# Side-chain replacements in a minibinder against a DUF4162 protein

The target is a DUF4162 domain-containing protein from Micrococcaceae.

Target sequence: MDRINLRGSGNTSAAAAALKALPGVQHVDGGGTGLILTVQDGPSVMPAIVTGAGTAGMAVTSVEIARPDLESVFLHLTGKALRD

Starting binder: SEAAARFQELLNRLYRAMRREVENGREKGKSPREVENALEKVQEKGLREAEAERRGGRIEPSEERTIILVIRVLFEVFLEEFRRELERRRRRR

A model of the two together, with the target as the first chain:
């Protein structure tokens, strides 16, 4: 299973509830500024989880993914936007 | 909503395009640099499409920033996936 860590602001509780219902999402934990998702395939579900979080009122500013097949590689992207 | 559907479809197209480039690179024995270049082209196209959507008022600036974040995550994940797969094959020889 892949693990995705979403960070951001807004209604993370509503986002967690919405994301639990999505195909390919096995577990959602956390609150406050972050959600930790356990998913079947991180890349394939990324569009739906980011869209679902935004629709539920969570502004996602950071995404991390850990994949066991890649020896638990953490991809940590900062939200340094060129258009801020 | 219609805006949310458009947002997700753009991200799905980017995901599929990047996956195709990794699969193509695997099948044709491309180098990591060749796959990186192909993924960069998909990324550039996705960024231009997101900007066009924002300029056209179909998505908000915050939505564009989220697309950019996802594009970068997918780029790094797919490139690393390809590099690790190639390394595993070399060790089996």
């Amino acid at each position: 299973m892949d693990r995705i860590n979403l960070r951001g602001s807004g209604n993370t509780s509503a986002a967690a509830a919405a994301l639990k219902a999505l195909p390919g999402v096995q577990h959602v934990d956390g609150g406050g500024t972050g959600l930790i998702l356990t998913v079947q395939d991180g890349p394939s579900v990324m569009p739906a989880i980011v869209t679902g979080a935004g629709t539920a009122g969570m502004a996602v500013t950071s995404v991390e993914i850990a994949r066991p097949d890649l020896e638990s590689v953490f991809l940590h992207l900062t939200g340094k936007a060129l258009r801020d | 909503s219609e805006a949310a559907a458009r947002f997700q479809e753009l991200l799905n197209r980017l995901y599929r395009a990047m996956r195709r480039e990794v699969e193509n690179g695997r099948e044709k024995g491309k180098s990591p640099r060749e796959v990186e270049n192909a993924l960069e082209k998909v990324q550039e196209k996705g960024l231009r499409e997101a900007e066009a959507e924002r300029r056209g008022g179909r998505i908000e600036p915050s939505e564009e920033r989220t697309i950019i974040l996802v594009i970068r995550v997918l780029f790094e994940v797919f490139l690393e996936e390809f590099r690790r797969e190639l390394e595993r094959r070399r060790r089996r020889r």

Every structure and every effect on binding described here is predicted by computation, not measured.

## Leucine 11 to valine, glutamate 64 to glutamine

The starting binder is the first template, the design to beat. Its Leu11 rests on target Pro47, while its Glu64 has no steady partner. How does this mutant compare?

Result: It scores far below the template. Val11 touches target Pro47 and Thr51, but binder Phe7 loses target Val50, and binder Gln8 loses target Pro47 and Ala48. Helix 1 may sit less well, though neither replacement is tested alone.

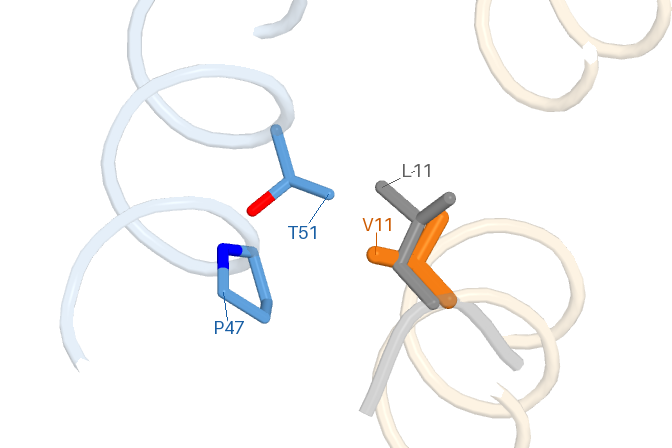
Leucine 11 to valine beside target Pro47 and Thr51, with the old side chain gray, the new one orange and target residues blue. Dashes in these pictures mark polar contacts in a single prediction; the text counts only contacts that most of the models share.

## Tyrosine 15 to tryptophan, valine 73 to isoleucine

Binder Tyr15 lies against target Pro43 and Ser44, and binder Val73 against target Val63. What happens when both grow?

Result: Predicted affinity is much lower. The mutant has no reliable placement on the target. Crowding is possible, but there are no contacts to show it.

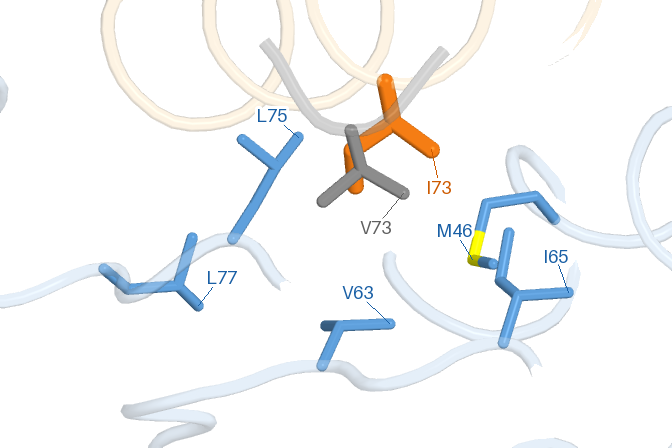
Valine 73 to isoleucine near target Met46, Val63 and Ile65.

## Arginine 65 to serine, glutamate 81 to isoleucine

Binder Arg65 makes no lasting target contact, while binder Glu81 forms a salt bridge with target Arg67. What follows from removing both charges?

Result: The pair is predicted to be severely damaging, and no dependable binding position emerges. Isoleucine cannot form a salt bridge, which may account for part of the loss.

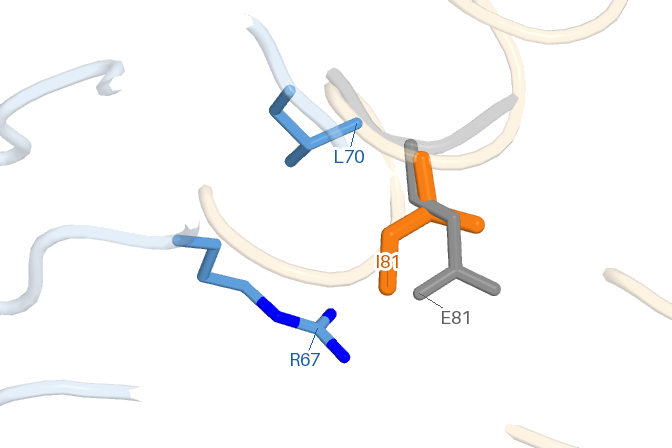
Glutamate 81 to isoleucine, overlaid on the template's pose, with target Arg67 and Leu70.

## Valine 70 to glutamate, arginine 72 to glutamine

Binder Val70 nestles against target Met46 and Val50; binder Arg72 has no steady partner. How do glutamate and glutamine fare here?

Result: The mutant scores far below the template. Its placement is uncertain, plausibly because burying a charge against two hydrophobic side chains is costly.

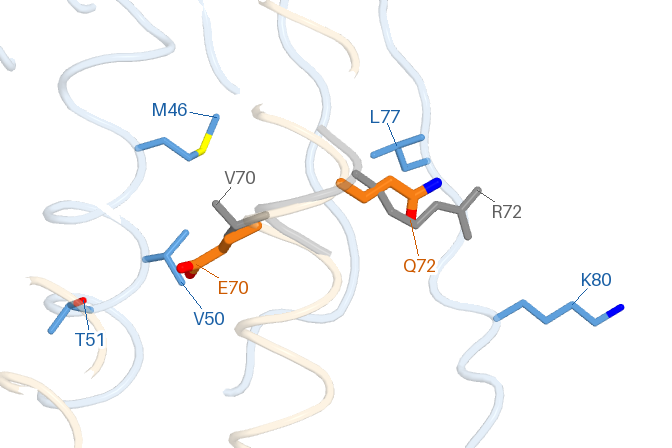
Valine 70 to glutamate and arginine 72 to glutamine, overlaid on the template's pose, near target Met46, Val50 and Lys80.

## Threonine 66 to leucine, valine 77 to phenylalanine

Binder Thr66 touches target Val50, and binder Val77 grazes target Pro43, Ile65, Arg67 and Leu70. What do larger hydrophobic residues do?

Result: They are predicted to be advantageous, and this mutant becomes the template. Leu66 reaches target Val60 as well as Val50, and Phe77 settles against the residues that valine only grazed. Binder Val73 gains target Ile65, while binder Arg84 loses its salt bridge to target Glu71. Fuller packing probably explains the gain, though each replacement's share is unknown.

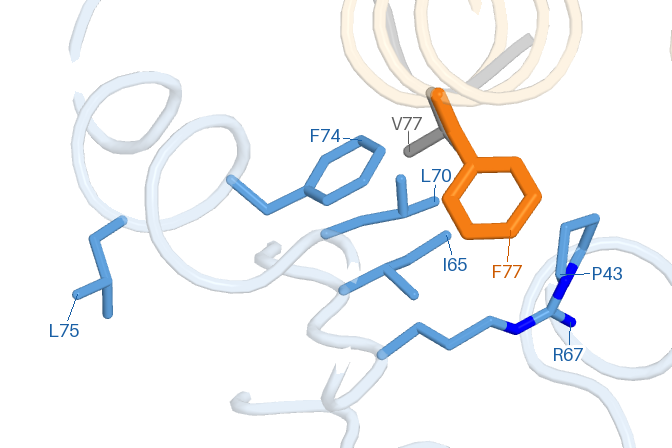
Valine 77 to phenylalanine among target Pro43, Ile65, Arg67 and Leu70.

## Glutamate 76 to valine, phenylalanine 77 to glutamine

Binder Glu76 has no stable contact, while its neighbor Phe77 meets target Pro43, Ile65, Arg67 and Leu70. What if the first turns hydrophobic and the second polar?

Result: Predicted affinity is far lower, with no trustworthy arrangement of the complex. Glutamine probably cannot replace the ring's broad nonpolar surface.

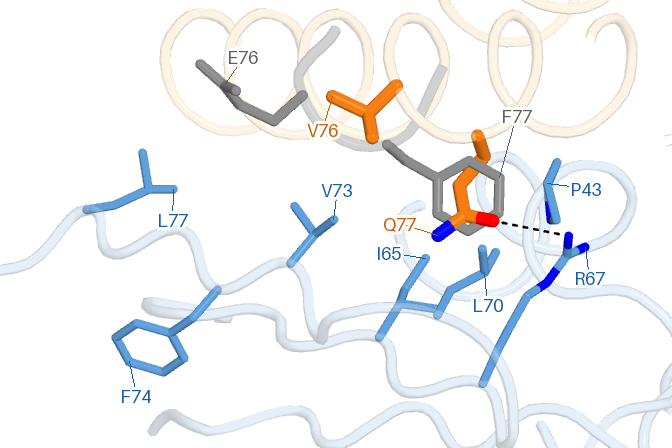
Glutamate 76 to valine and phenylalanine 77 to glutamine near target Pro43, Ile65, Arg67 and Leu70.

## Alanine 4 to methionine, leucine 74 to glutamate

Binder Ala4 brushes target Thr51 and Thr55, and binder Leu74 leans on target Pro43. What is the net effect of a longer side chain and a new charge?

Result: The mutant scores below the template. Met4 now lies against target Thr51, and Glu74 still meets target Pro43. A carboxylate likely suits that nonpolar ring less well than leucine does.

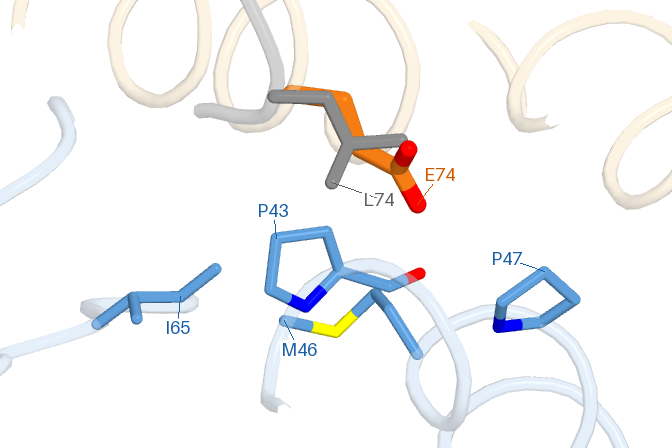
Leucine 74 to glutamate beside target Pro43, Met46, Pro47 and Ile65.

## Phenylalanine 7 to isoleucine, leucine 69 to phenylalanine

Binder Phe7 covers target Val50 and Thr51, while binder Leu69 lies on the target strand at Ser62 and Val63. How does removing one ring and adding another turn out?

Result: The exchange is predicted to be damaging. Phe69 adds target Leu75, His76 and Leu77, but Ile7 keeps only target Thr51. Binder Gln8, Leu66 and Val70 lose target Thr51, Val60 and Met46, respectively, so the new contacts seem to come at the expense of existing packing.

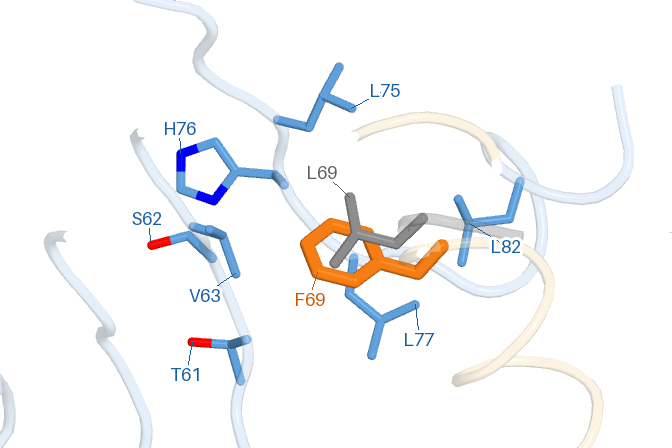
Leucine 69 to phenylalanine with target Ser62, Val63, Leu75, His76 and Leu77.

## Arginine 72 to valine, phenylalanine 78 to tryptophan

Binder Arg72 skims target Lys80 and Ala81, and binder Phe78 rests on target Pro43. Where do valine and a larger ring leave the design?

Result: It scores far below the template. Trp78 keeps target Pro43, Val72 meets target Leu75, and other contacts appear nearby. However, binder Phe7 loses target Val50, and binder Gln8 loses target Pro47 and Ala48. The bulkier ring may disturb the seating of helix 1.

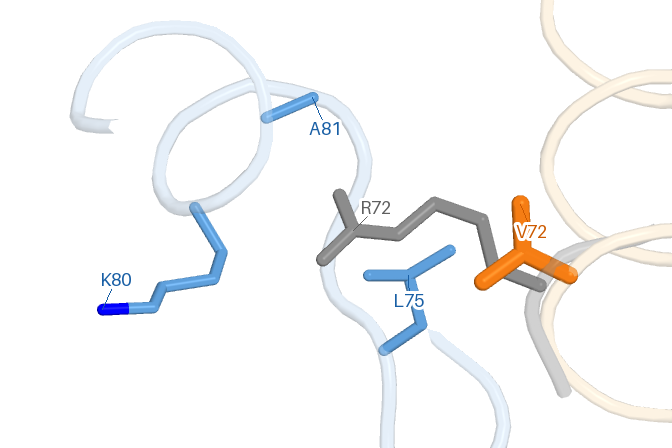
Arginine 72 to valine near target Leu75, Lys80 and Ala81.

## Phenylalanine 7 to leucine, leucine 11 to glutamate

Both binder residues face a target helix, Phe7 at its Val50 and Thr51, and Leu11 at its Pro47. What comes of shrinking one and charging the other?

Result: Predicted affinity is much lower. The binder shifts, with Glu11 against target Pro47 and Thr51 and Leu7 scarcely reaching Thr51. Binder Gln8 loses its hold on that helix. A charge beside the nonpolar proline is a plausible cause.

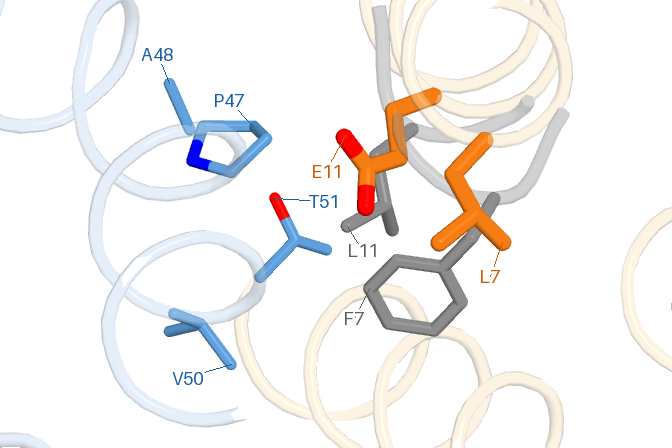
Phenylalanine 7 to leucine and leucine 11 to glutamate facing target Pro47, Ala48, Val50 and Thr51.

## Phenylalanine 7 to leucine, valine 73 to glutamate

Binder Phe7 contacts target Val50 and Thr51, and binder Val73 contacts Ile65 on a target strand. How does Leu7 fare with a glutamate at position 73?

Result: The mutant scores above the template and takes its place. Glu73 lies along target Val63, Glu64 and Ile65 and hydrogen-bonds to the Ile65 backbone. Leu7 touches target Thr51, to which binder Gln8 gains a hydrogen bond. A strand's free backbone NH can satisfy a carboxylate, which may be why a charge fits here, although Glu73 is not tested alone.

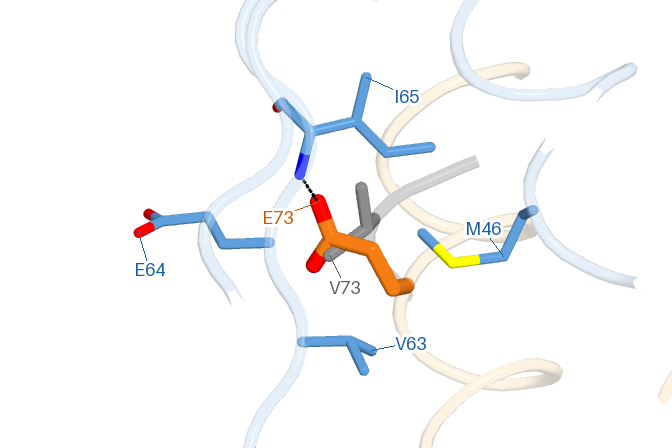
Valine 73 to glutamate beside target Met46, Val63, Glu64 and Ile65.

## Asparagine 12 to histidine, glutamate 73 to leucine

Binder Asn12 touches target Pro47, while binder Glu73 runs along target Val63 to Ile65 and bonds to the backbone. What do histidine and leucine offer instead?

Result: Predicted affinity is lower. His12 hardly reaches target Pro47. Leu73 meets target Met46, Val63, Ile65, Val73 and Leu75, but its side chain cannot hydrogen-bond. The wider hydrophobic contact apparently fails to offset the losses.

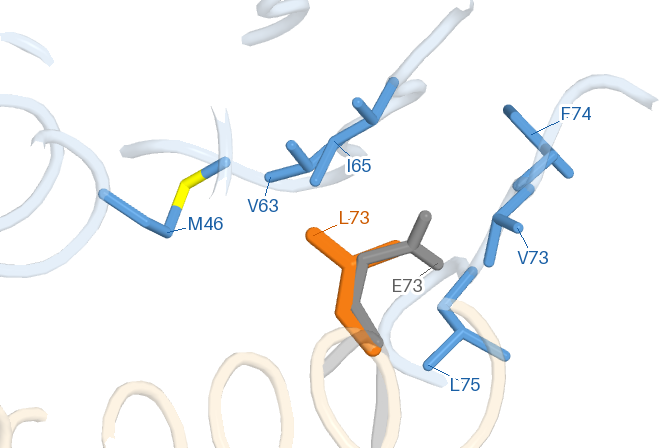
Glutamate 73 to leucine, with the template overlaid on the new pose, near target Met46, Val63 and Ile65.

## Leucine 11 to glycine, tyrosine 15 to glutamine

Binder Leu11 sits on target Pro47, and binder Tyr15 on target Pro43 and Ser44. What happens when both lose bulk?

Result: The replacements are predicted to be tolerated, scoring about level with the template, which stays. Gln15 keeps tyrosine's partners, while Gly11 has little contact and binder Gln8 and Asn12 lose target Pro47. A new salt bridge from binder Arg19 to target Asp41 may compensate, as may binder Leu69 reaching target Val60 and Ser62. Lost bulk alone therefore seems unlikely to explain the Val11 mutant.

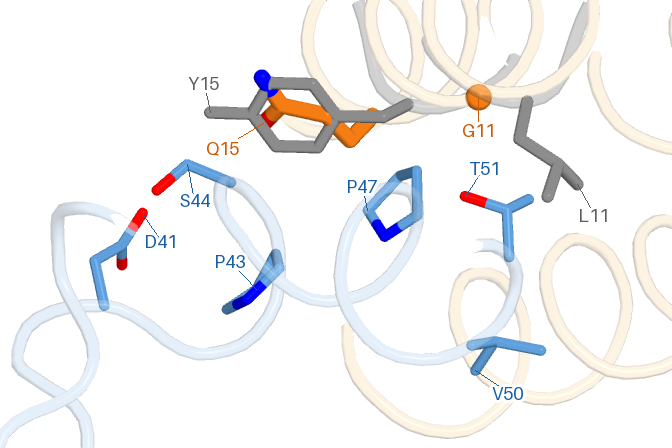
Leucine 11 to glycine and tyrosine 15 to glutamine near target Asp41, Pro43, Ser44 and Pro47.

## Alanine 3 to serine, arginine 72 to leucine

Neither Ala3 nor Arg72 of the template holds a steady target contact. Does replacing them matter?

Result: Predicted affinity is essentially unchanged, and the template is kept. Neither new residue engages the target, which probably explains the indifference.

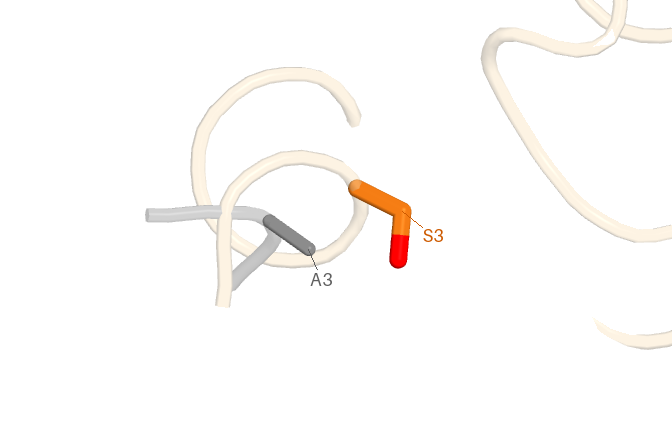
Alanine 3 to serine, with no target residue close enough to draw.

## Glutamate 81 to proline, arginine 88 to phenylalanine

In binder helix 3, Glu81 pairs with target Arg67, and Arg88 has no regular partner. How does the design respond to proline and phenylalanine?

Result: It scores below the template. Pro81 touches target Arg67, whose salt bridge passes to binder Glu80, and Phe88 stays out of the interface. Binder Phe77 gains target Asp2 and a backbone hydrogen bond to Arg67, but proline's strain on the helix may outweigh these gains.

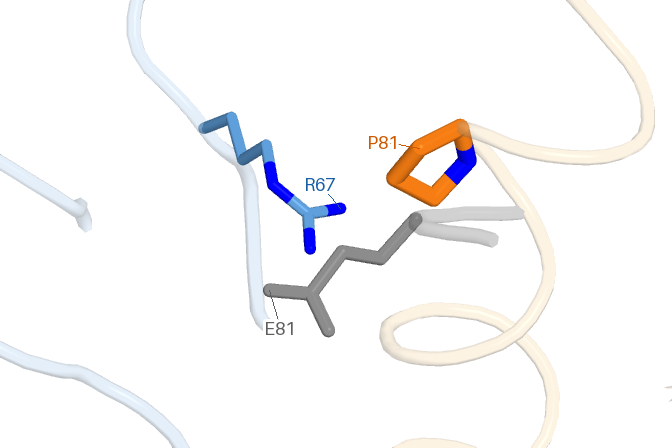
Glutamate 81 to proline beside target Arg67.

## Glutamate 73 to leucine, leucine 74 to isoleucine

Binder Glu73 follows the target strand and bonds to its Ile65 backbone, while binder Leu74 meets target Pro43. What does replacing these neighbors together do?

Result: It is predicted to be strongly damaging. The binder moves, Ile74 nearly loses target Pro43, and Leu73 contacts target Met46, Val63, Ile65, Phe74 and His76 without the hydrogen bond. The drop exceeds that of the earlier Leu73 mutant, suggesting that side-chain shape matters at binder position 74.

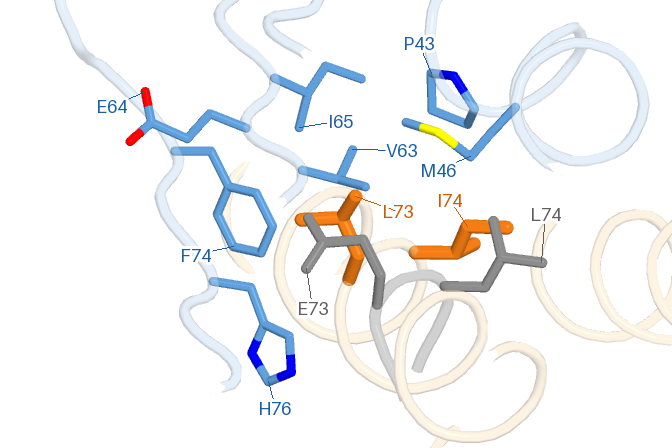
Glutamate 73 to leucine and leucine 74 to isoleucine near target Pro43, Met46, Val63 and Ile65.

## Leucine 66 to isoleucine, glutamate 73 to alanine

Binder Leu66 spans target Val50 and Val60, and binder Glu73 holds target Val63 to Ile65. What is the effect of an isomer at one site and a methyl group at the other?

Result: The pair is predicted to be tolerated, with no clear gain, and is not carried forward. Ile66 keeps both valines, Ala73 touches target Val63 and Ile65, and binder Leu69 gains target Ser62. The backbone hydrogen bond thus appears dispensable here, so its loss probably does not fully explain the Leu73 mutants.

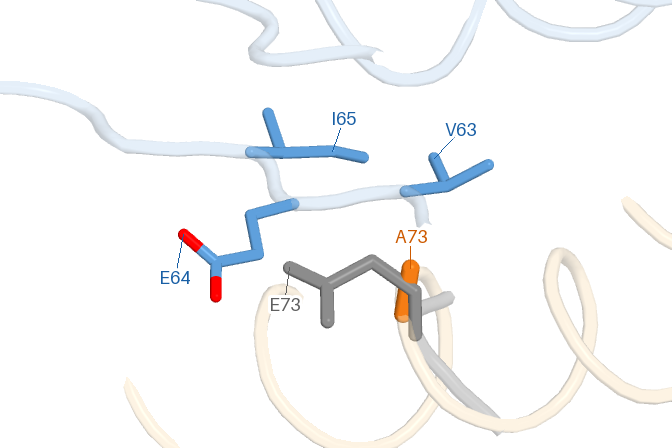
Glutamate 73 to alanine beside target Val63, Glu64 and Ile65.

## Leucine 66 to glutamate, leucine 69 to phenylalanine

Binder Leu66 lies against target Val50 and Val60, and binder Leu69 against target Thr61. How do a charge and a ring compare with the two leucines?

Result: Predicted affinity is far lower, and the binder cannot be placed with any certainty. A carboxylate between two valines is probably unfavorable, and Phe69, present in an earlier low-scoring mutant, may contribute.

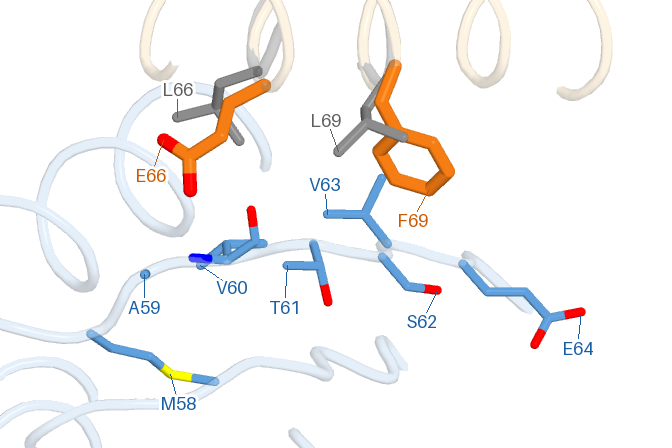
Leucine 66 to glutamate and leucine 69 to phenylalanine, overlaid on the template's pose, along target Val60, Thr61, Ser62 and Val63.

## The best design and what the target favors

The best design combines phenylalanine 7 to leucine, threonine 66 to leucine, valine 73 to glutamate and valine 77 to phenylalanine. It scores far above the starting binder, and its interface is predicted with confidence.

Final binder: SEAAARLQELLNRLYRAMRREVENGREKGKSPREVENALEKVQEKGLREAEAERRGGRIEPSEERLIILVIRELFEFFLEEFRRELERRRRRR

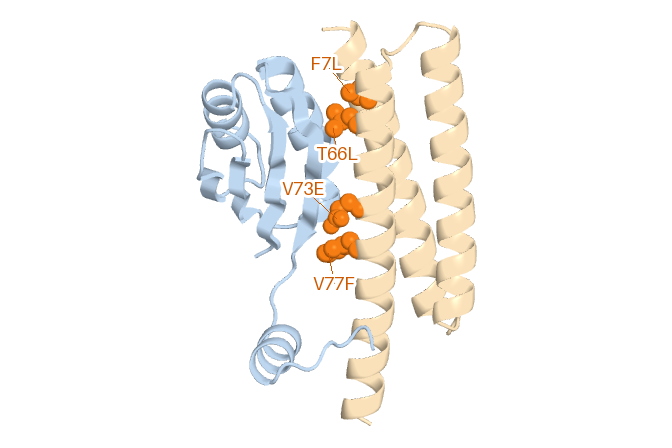
The final complex, with the target pale blue, the binder pale orange and the side chains that differ from the start as orange spheres.

The predictions favor a hydrophobic face on binder helix 3: leucine or isoleucine at 66 against target Val50 and Val60, Val70 against target Met46 and Val50, Leu74 and Phe78 on target Pro43, and Phe77 among target Pro43, Ile65 and Arg67. Binder Leu69 rests on target Thr61.

Polar groups in the favored design have specific partners. Binder Glu73 bonds to the target Ile65 backbone, though alanine is tolerated there alongside Ile66. Binder Glu81 and Arg84 form salt bridges with target Arg67 and Asp69, respectively. On helix 1, binder Gln8 hydrogen-bonds to target Thr51, while Leu7, Leu11, Asn12 and Tyr15 line the same target helix; positions 11 and 15 can shrink together to glycine and glutamine.

Because the replacements come in pairs, what to avoid is an inference. The predictions disfavor binders with glutamate at 11, 66, 70 or 74, glutamine at 77, larger rings at 15 or 78, phenylalanine at 69, leucine or isoleucine at 73, valine at 11, isoleucine at 74, or isoleucine or proline at 81. They favor filling hydrophobic gaps while preserving the packing already in place.